The starting design was a 68-residue minibinder against an S26 family signal peptidase from Bacillota, and it sat on the target with a strand, a helix and its C-terminal tail.

Target sequence, possibly a single domain: MEPKIDLEKLLNNGAIIRIRPQGYSMYPLFIPGRDEALIQQVPIGYLQRNDVVLYRRAHSILVLHRIYAVTPAGFFMVGDNQSELEGPIQPEQIKGKLIAFIHNGKEISVDNILYQILSFLWLWLLPIRPFCFKLSAFLRKLKQNLFRF

Starting design: QQVIELEEEVVRDDGETYIRATLRDKNGNIITVYIPTPDAESAKQLLRLLLSDDDDDDDDDDDNIVYA

Predicted starting complex, target first:
């Protein structure tokens, strides 16, 4: 029998897990291949809006997204690079909370004031994110055209 | 599948002491674990217990991939 790494068992025993997330749904907080997330289990009652949590999507993959809302029906989630809510996510699906991230080799706690301000503001802007994404794409295209000259 | 154990005692910002272990899964992914324990030997025993697989779910091993 080969040993298996079981992230859920480690988290249930109070361990902190440092892993590299895949995908771009939490861009720019995580760029795949370079940035790392530190995750630890916390009591469900401590979870609030703007926390980033690890949860298992119904009998499927592990996802690391931001809590948009805590409701009696469950948690509603959104990736930082997305505009659509997912939920309700049940408390039993939540495996841990992001406590820190590593950018450019430096560990930054989620308690960092600048991180808290920027992430909370971006979450508050959710209704206009489609417009923000369109504007960003237009400006990148304009910048690209200027460099060709 | 091999576990890489590079164990060192670390005090984190919360004032708690951890043993840091580096693990490799079967896909070659490196996972670092901080184990909250008073000494390295207790951390090794806990890690061996937690990595001991007594389930027979051997058909798919990407359960530990985190998407973000």

The binder's fourth strand paired with the target's strand at I16 and R18. Its nonpolar L23, I31, V33, L50 and L51 lay against the target's N-terminal region, around I5, L7 and L10. Beyond a long run of aspartates, its tail slotted between target segments Q22 to M26 and I61 to L64. All structures and effects described here came from computation, not from experiment.

The first mutant combined L23F, V33T, D53E and D63Q. L23 had touched the target's I5, V33 its L10 and I17, and the aspartates very little. In simulations of the complex, this variant was predicted to bind less favorably than the starting design. F23 still met the target's I5, but T33 lost its L10. Threonine resembles valine in shape but carries a hydroxyl, which may have suited this greasy patch poorly.

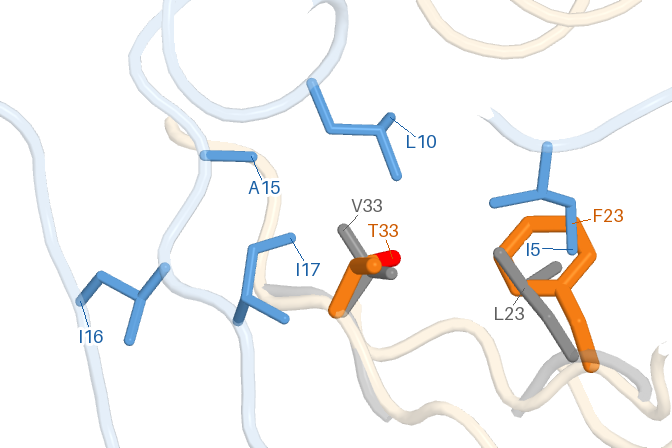
V33T and L23F near the target's I5, L10 and I17, with old side chains gray, new ones orange and target residues blue. Dashes in these pictures mark polar contacts in a single prediction; the text counts only contacts that most of the models share.

L23E and L51M replaced two leucines that rested on the target's I5, with L51 also reaching its P3. With these swaps, predicted binding came out weaker than for the working design, which was still the starting sequence. M51 added contact with the target's K4, but E23 put a charge beside its I5. Shielding a carboxylate from water without a partner is costly, a likely contributor here.

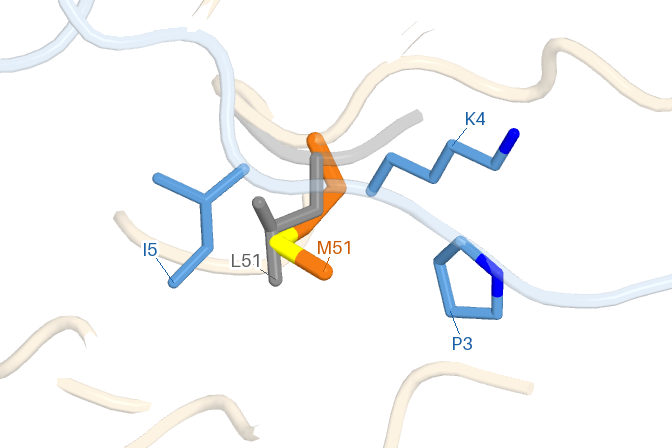
L51M beside the target's P3, K4 and I5.

D63E, N64D and Y67A came next. D63 had grazed the target, N64 had hydrogen bonded to the target's I5 backbone and touched its L7, and Y67 had lain on its Q22 and I61 while pairing with its L62 and L64. Where these swaps were made, modelled affinity slipped. Neither new acid held a firm contact, and A67 bonded to the target's Q22 and S25 instead. The tail appeared to have shifted register, perhaps for lack of the ring.

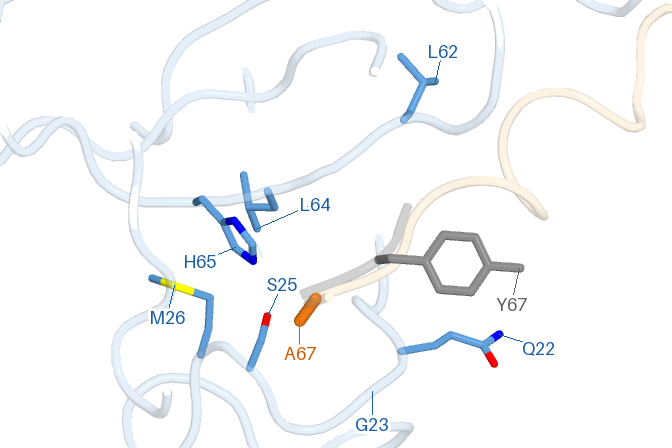
Y67A among the target's Q22, S25, M26, L62 and L64.

R12L, N64L and I65W altered R12, which touched the target's I16 and formed a salt bridge with its E107, along with N64 at the target's I5 and L7, and I65 at its Q22. Under these swaps, predicted affinity moved downward. L64 and W65 kept the same neighbors, but the salt bridge and the asparagine's hydrogen bond disappeared. The added nonpolar bulk apparently did not make up for them.

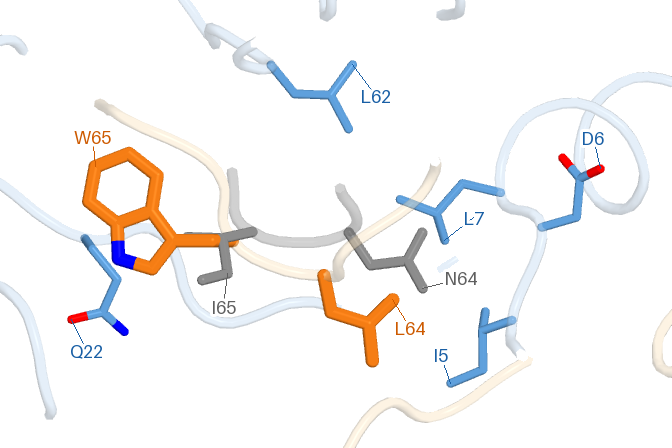
N64L and I65W near the target's I5, L7 and Q22.

R12V and I65S put smaller residues at the salt bridge to the target's E107 and the contact with its Q22. Computed affinity, with the working design as reference, decreased sharply. V12 had no lasting partner, S65 only brushed the target, and the binder's Y18 and P36 lost their contacts too. New bonds at the binder's N-terminus suggested that it had settled differently once both supports were gone.

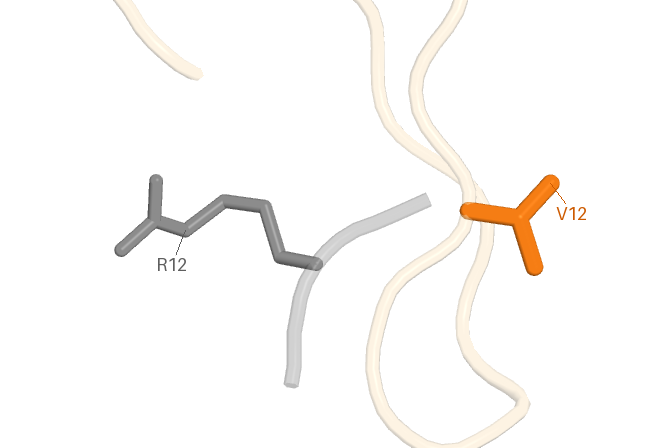
R12V, with the old binder laid onto the new pose and no target residue near enough to draw.

Another mutant carried Q2L, L50I, D55G and D58Y. L50 had rested on the target's K9, L10 and N13, while the other three made little or no contact. In simulations, this variant was predicted to bind more favorably, and it became the working design. L2 now lay along the target's P3, K4 and I5, and I50 kept its L10 and N13, while G55 and Y58 hardly engaged. The new nonpolar contact was a plausible source of the gain, although the four swaps were not separated.

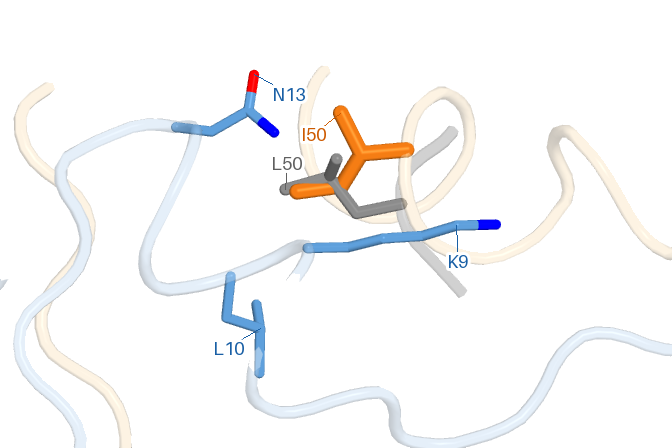
L50I against the target's K9, L10 and N13.

I50L, L51A and V66I followed. I50 and L51 had shared the target's L10, and V66 had fitted against its I19, L54 and L62. With these swaps, predicted binding came out much weaker than for the working design. I66 remained well surrounded, but A51 barely reached the target, and the binder's L2 lost the target's P3 and K4. Leucine at 50 had served in the starting design, so the shortened residue 51 or the enlarged residue 66 seemed likelier to explain so large a drop.

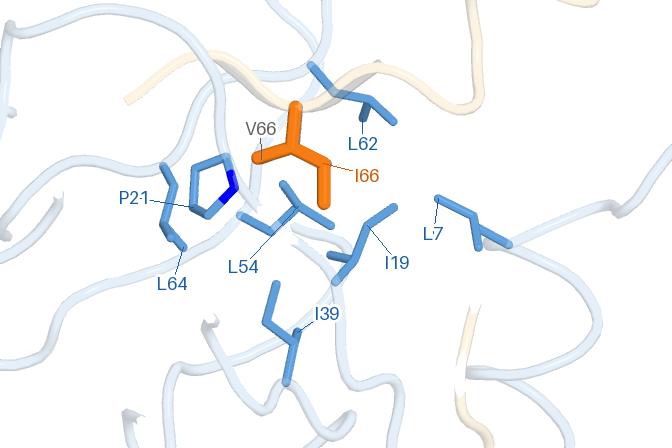
V66I among the target's L7, I19, L54, L62 and L64.

D61Y and I65T changed an aspartate with no regular partner and the isoleucine on the target's Q22. Where they were made, modelled affinity slipped. Y61 found no partner either, and T65 still touched the target's Q22. The binder's L51 lost the target's L10, and N64 lost a bond to its L7 backbone, but the contacts at the swapped sites did not explain the result.

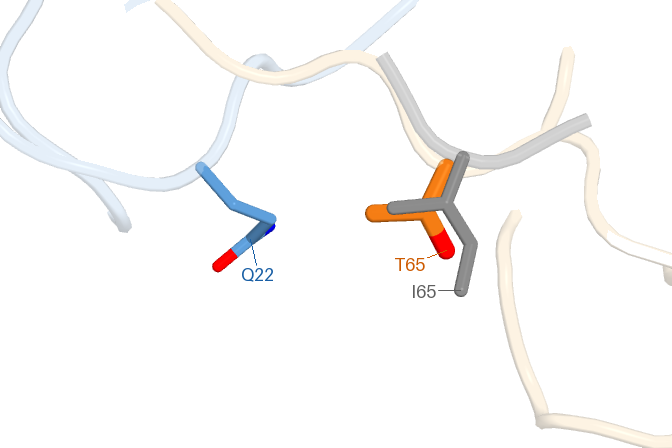
I65T next to the target's Q22.

I35T, I50A, Y67F and A68S spanned strand, helix and tail. I35 had skimmed the target's A15, I50 had met its L10 and N13, and Y67 and A68 had made backbone bonds on both sides of the tail's slot. Under these swaps, predicted affinity moved downward. A50 kept the target's L10, but F67 and S68 had no persistent contact at all. Release of the tail's tip probably mattered, even though both swaps there looked conservative.

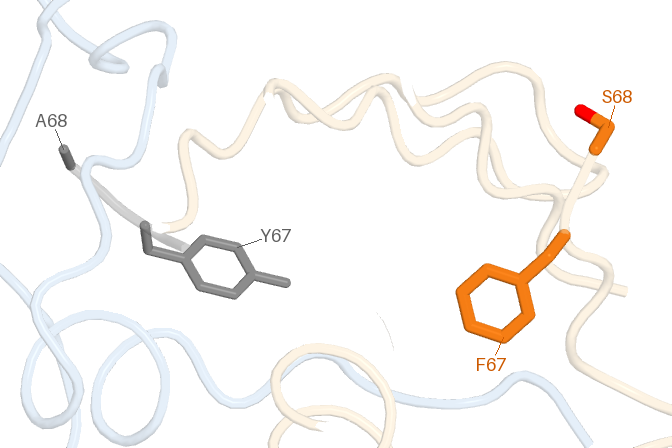
A68S and Y67F, with the old binder laid onto the new pose and no target residue within drawing range.

L23M and S52D replaced a leucine on the target's I5 and a serine that grazed its M1 and P3. Relative to the working design, computed affinity decreased steeply. M23 kept the old contact, D52 made none, and the binder's T32 lost a hydrogen bond to the target's R18. One more acid beside the aspartate run may have been unsettling, but the contacts hardly accounted for the size of the loss.

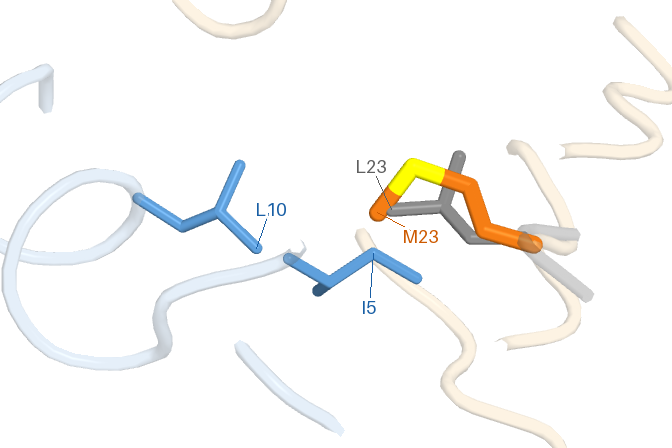
L23M near the target's I5 and L10.

L23M was also tried with I65Y and V66E, at tail positions that had touched the target's Q22 and its I19, L54 and L62, respectively. In simulations, this variant was predicted to bind far less favorably than the working design. It had no reliable placement, so its contacts could not be read. A glutamate would be expected to fare badly in the nonpolar pocket that held V66, though that remained an inference.

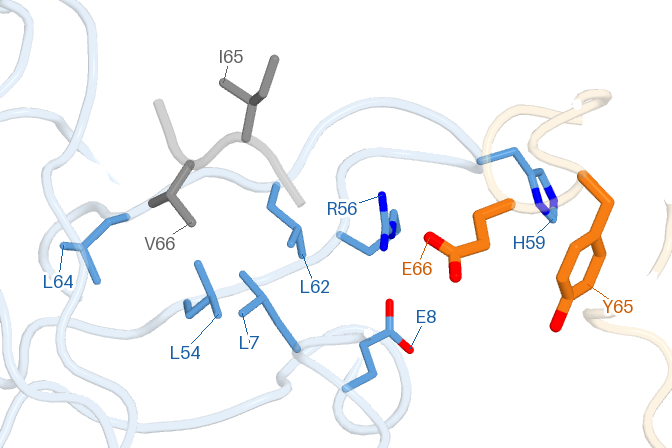
V66E and I65Y, with the variant laid onto the earlier design's pose, near the target's L7, L54, L62 and L64.

R12Q, I65V and Y67A affected the bridge to the target's E107 and the tail's contacts with its Q22 and I61. With these swaps, predicted binding came out far weaker, and the model could not settle on a trustworthy arrangement. Removing a charge pair and trimming the tail together may have left too little to hold the binder in place.

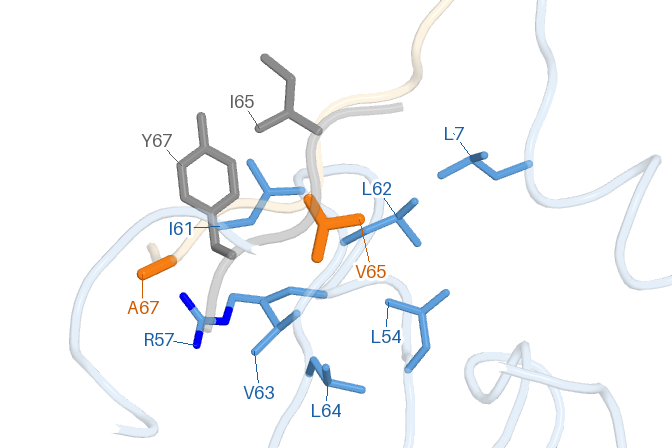
Y67A and I65V, with the variant laid onto the earlier design's pose, near the target's I61, L62 and L64.

L47A, I50R, D54I and Y67A made up the next mutant. L47 and D54 had been marginal, whereas I50 had covered the target's L10 and N13, and Y67 its Q22 and I61. Where these swaps were made, modelled affinity fell a long way. I54 gained the target's K9 and L10, but A47 and R50 hardly touched anything. A67 kept its backbone bonds and lost the ring's packing, which suggested that backbone pairing needed side-chain support.

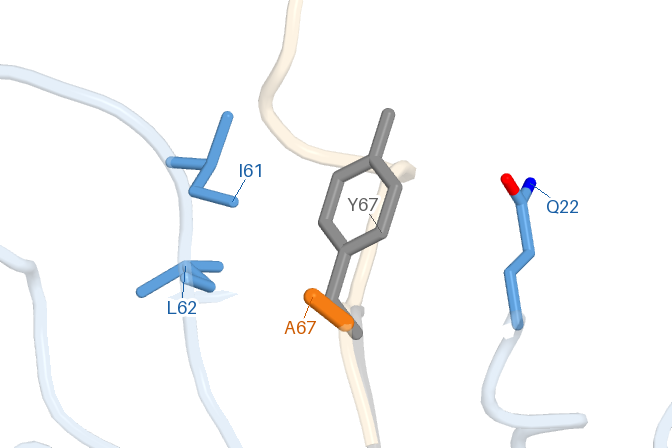
Y67A beside the target's Q22, I61 and L62.

Y18F, S52V and A68G came together. Y18 had touched the target's I16 and hydrogen bonded to its Q40, S52 had been peripheral, and A68 had nestled against its P21, M26 and L64. Under these swaps, predicted affinity moved downward. V52 stayed peripheral, F18 lost the hydrogen bond, and G68 lost its packing and the bond to the target's Y24. Alanine's methyl probably filled a small hollow that glycine left empty.

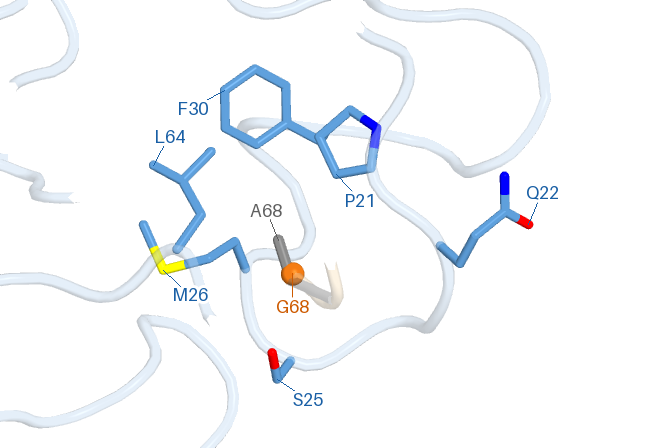
A68G among the target's P21, Q22, S25, M26 and L64.

L47W and L51K changed two helix leucines, the first barely reaching the target's L10 and the second resting on it. Computed affinity decreased greatly compared with the working design. W47 reached the target's I5 and L10, but the binder's I31 lost that I5, and K51 only brushed the target's K4 and K9. The tryptophan may have crowded the patch, while the lysine traded a nonpolar contact for a place near like charges.

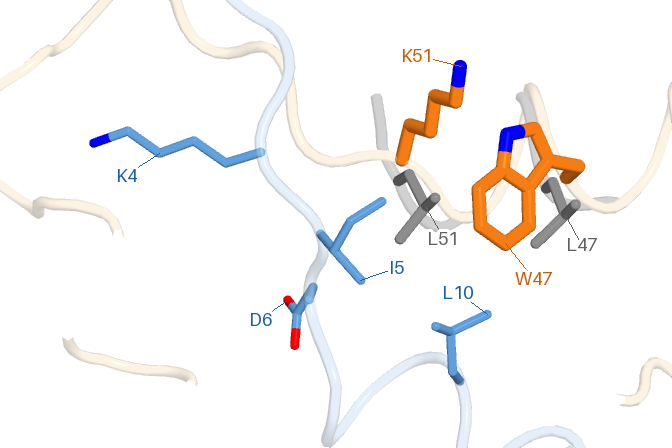
L51K and L47W near the target's K4, I5, D6 and L10.

P36Q and D63N replaced a proline on the target's G14 and an aspartate whose backbone bonded to its R56. In simulations, this variant was predicted to bind more favorably, and it took over as the working design. Q36 had no steady partner and N63 kept the existing bond, while the binder's V33 regained the target's L10 and I35 settled on its A15. Removing the proline may have let the neighboring strand seat better, but neither swap was tested alone.

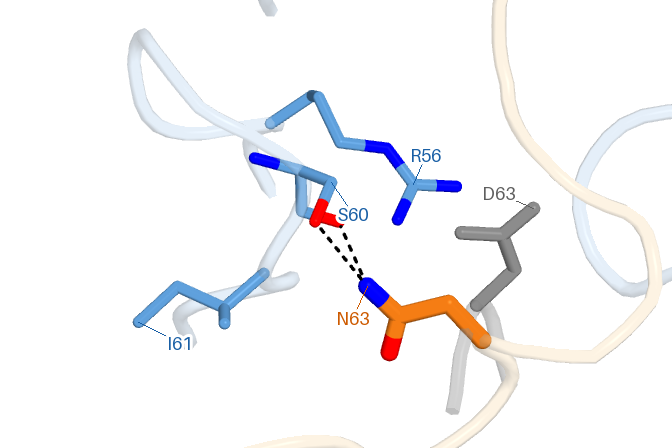
D63N near the target's R56, S60 and I61.

L2Q, R12F and D59N altered the leucine on the target's P3 and I5, the arginine paired with its E107, and an unengaged aspartate. With these swaps, predicted binding came out much weaker than for the working design. Q2 bonded to the target's I5 backbone, F12 lay on its I16 and L38, and N59 stayed free. These contacts apparently could not replace the salt bridge and the leucine's packing.

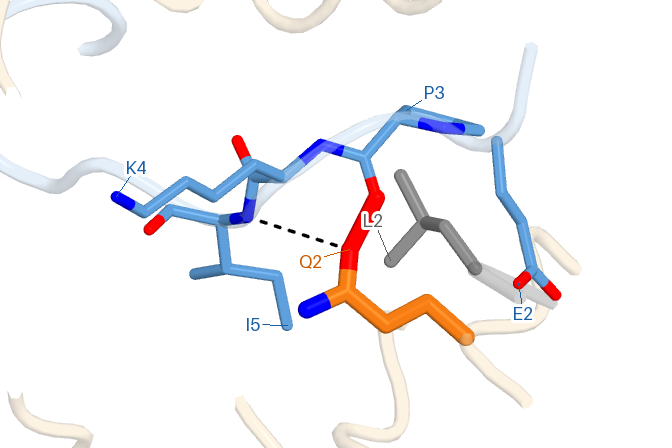
L2Q along the target's E2, P3, K4 and I5.

In R12K, I31R and D53F, the outgoing R12 had bridged to the target's E107, I31 had sat among its I5, L7 and I19, and D53 had made a backbone bond to its K9. Where these swaps were made, modelled affinity plunged, and no dependable pose emerged. Lysine preserved the charge at 12, so the likeliest cause was an arginine pushed into the nonpolar cluster at 31.

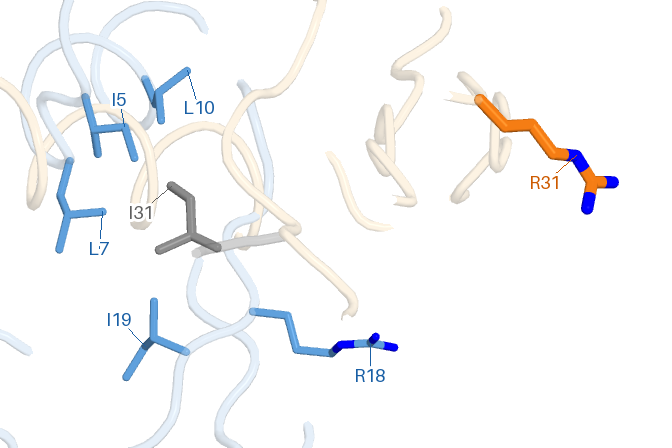
I31R, with the variant laid onto the earlier design's pose, near the target's I5, L7, L10 and I19.

D53A, D61Y and N64A replaced the aspartate whose backbone met the target's K9, an aspartate without partners, and the asparagine that bonded to its I5 and L7 backbone. Under these swaps, predicted affinity moved upward, making this the working design. A53 kept the backbone bond, which needed no particular side chain, and Y61 again made no lasting contact. A64 touched the target's I5, while the binder's N63 now lay on its D6 and paired with its L7. A small residue at 64 may have allowed this rearrangement, where aspartate and leucine had accompanied losses. D61Y had also appeared in a mutant predicted to be weaker, so its own contribution stayed uncertain.

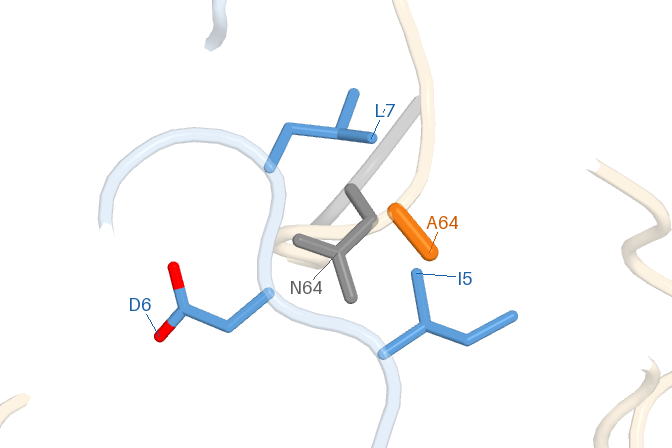
N64A beside the target's I5, D6 and L7.

The mutant with D53A, D61Y and N64A was the best design overall, also carrying Q2L, P36Q, L50I, D55G, D58Y and D63N. It had a confidently modelled interface and was predicted to bind far better than the start.

Final design: QLVIELEEEVVRDDGETYIRATLRDKNGNIITVYIQTPDAESAKQLLRLILSADGDDYDDYDNAIVYA

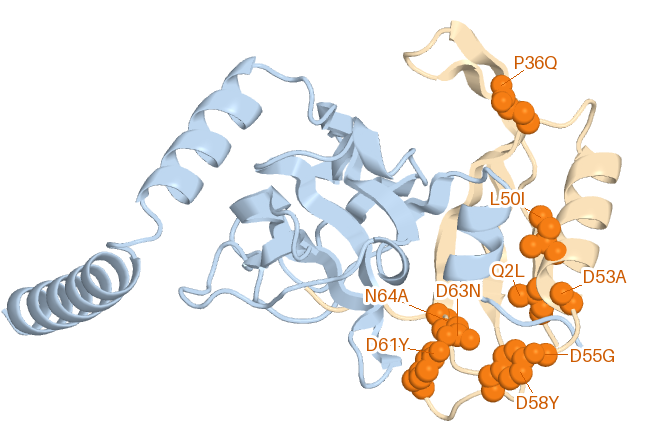
The whole final complex, with the target pale blue, the binder pale orange and side chains that differ from the start as orange spheres.

For this target, the predictions favored aliphatic side chains over its P3, I5, L7, L10 and I19, supplied by the binder's L2, L23, I31, V33, I50 and L51. They favored keeping T32 and Y34 paired with the target's strand at R18 and I16, with an arginine at binder position 12 facing its E107. In the tail, they favored a small residue at 64, isoleucine at 65 on the target's Q22, valine at 66 against its I19 and L54, tyrosine at 67 on its I61, and alanine at 68 beside its P21 and M26, all with the backbone pairing intact.

Every predicted gain also removed at least one aspartate from the acidic loop, although some mutants predicted to be weaker did so too. What the predictions disfavored was charge at binder positions 23, 31, 50, 51 and 66, trimming the tail's last two side chains, and giving up the salt bridge for nonpolar contact. Because the swaps always came in groups, these preferences were patterns across mutants and not isolated effects of single residues.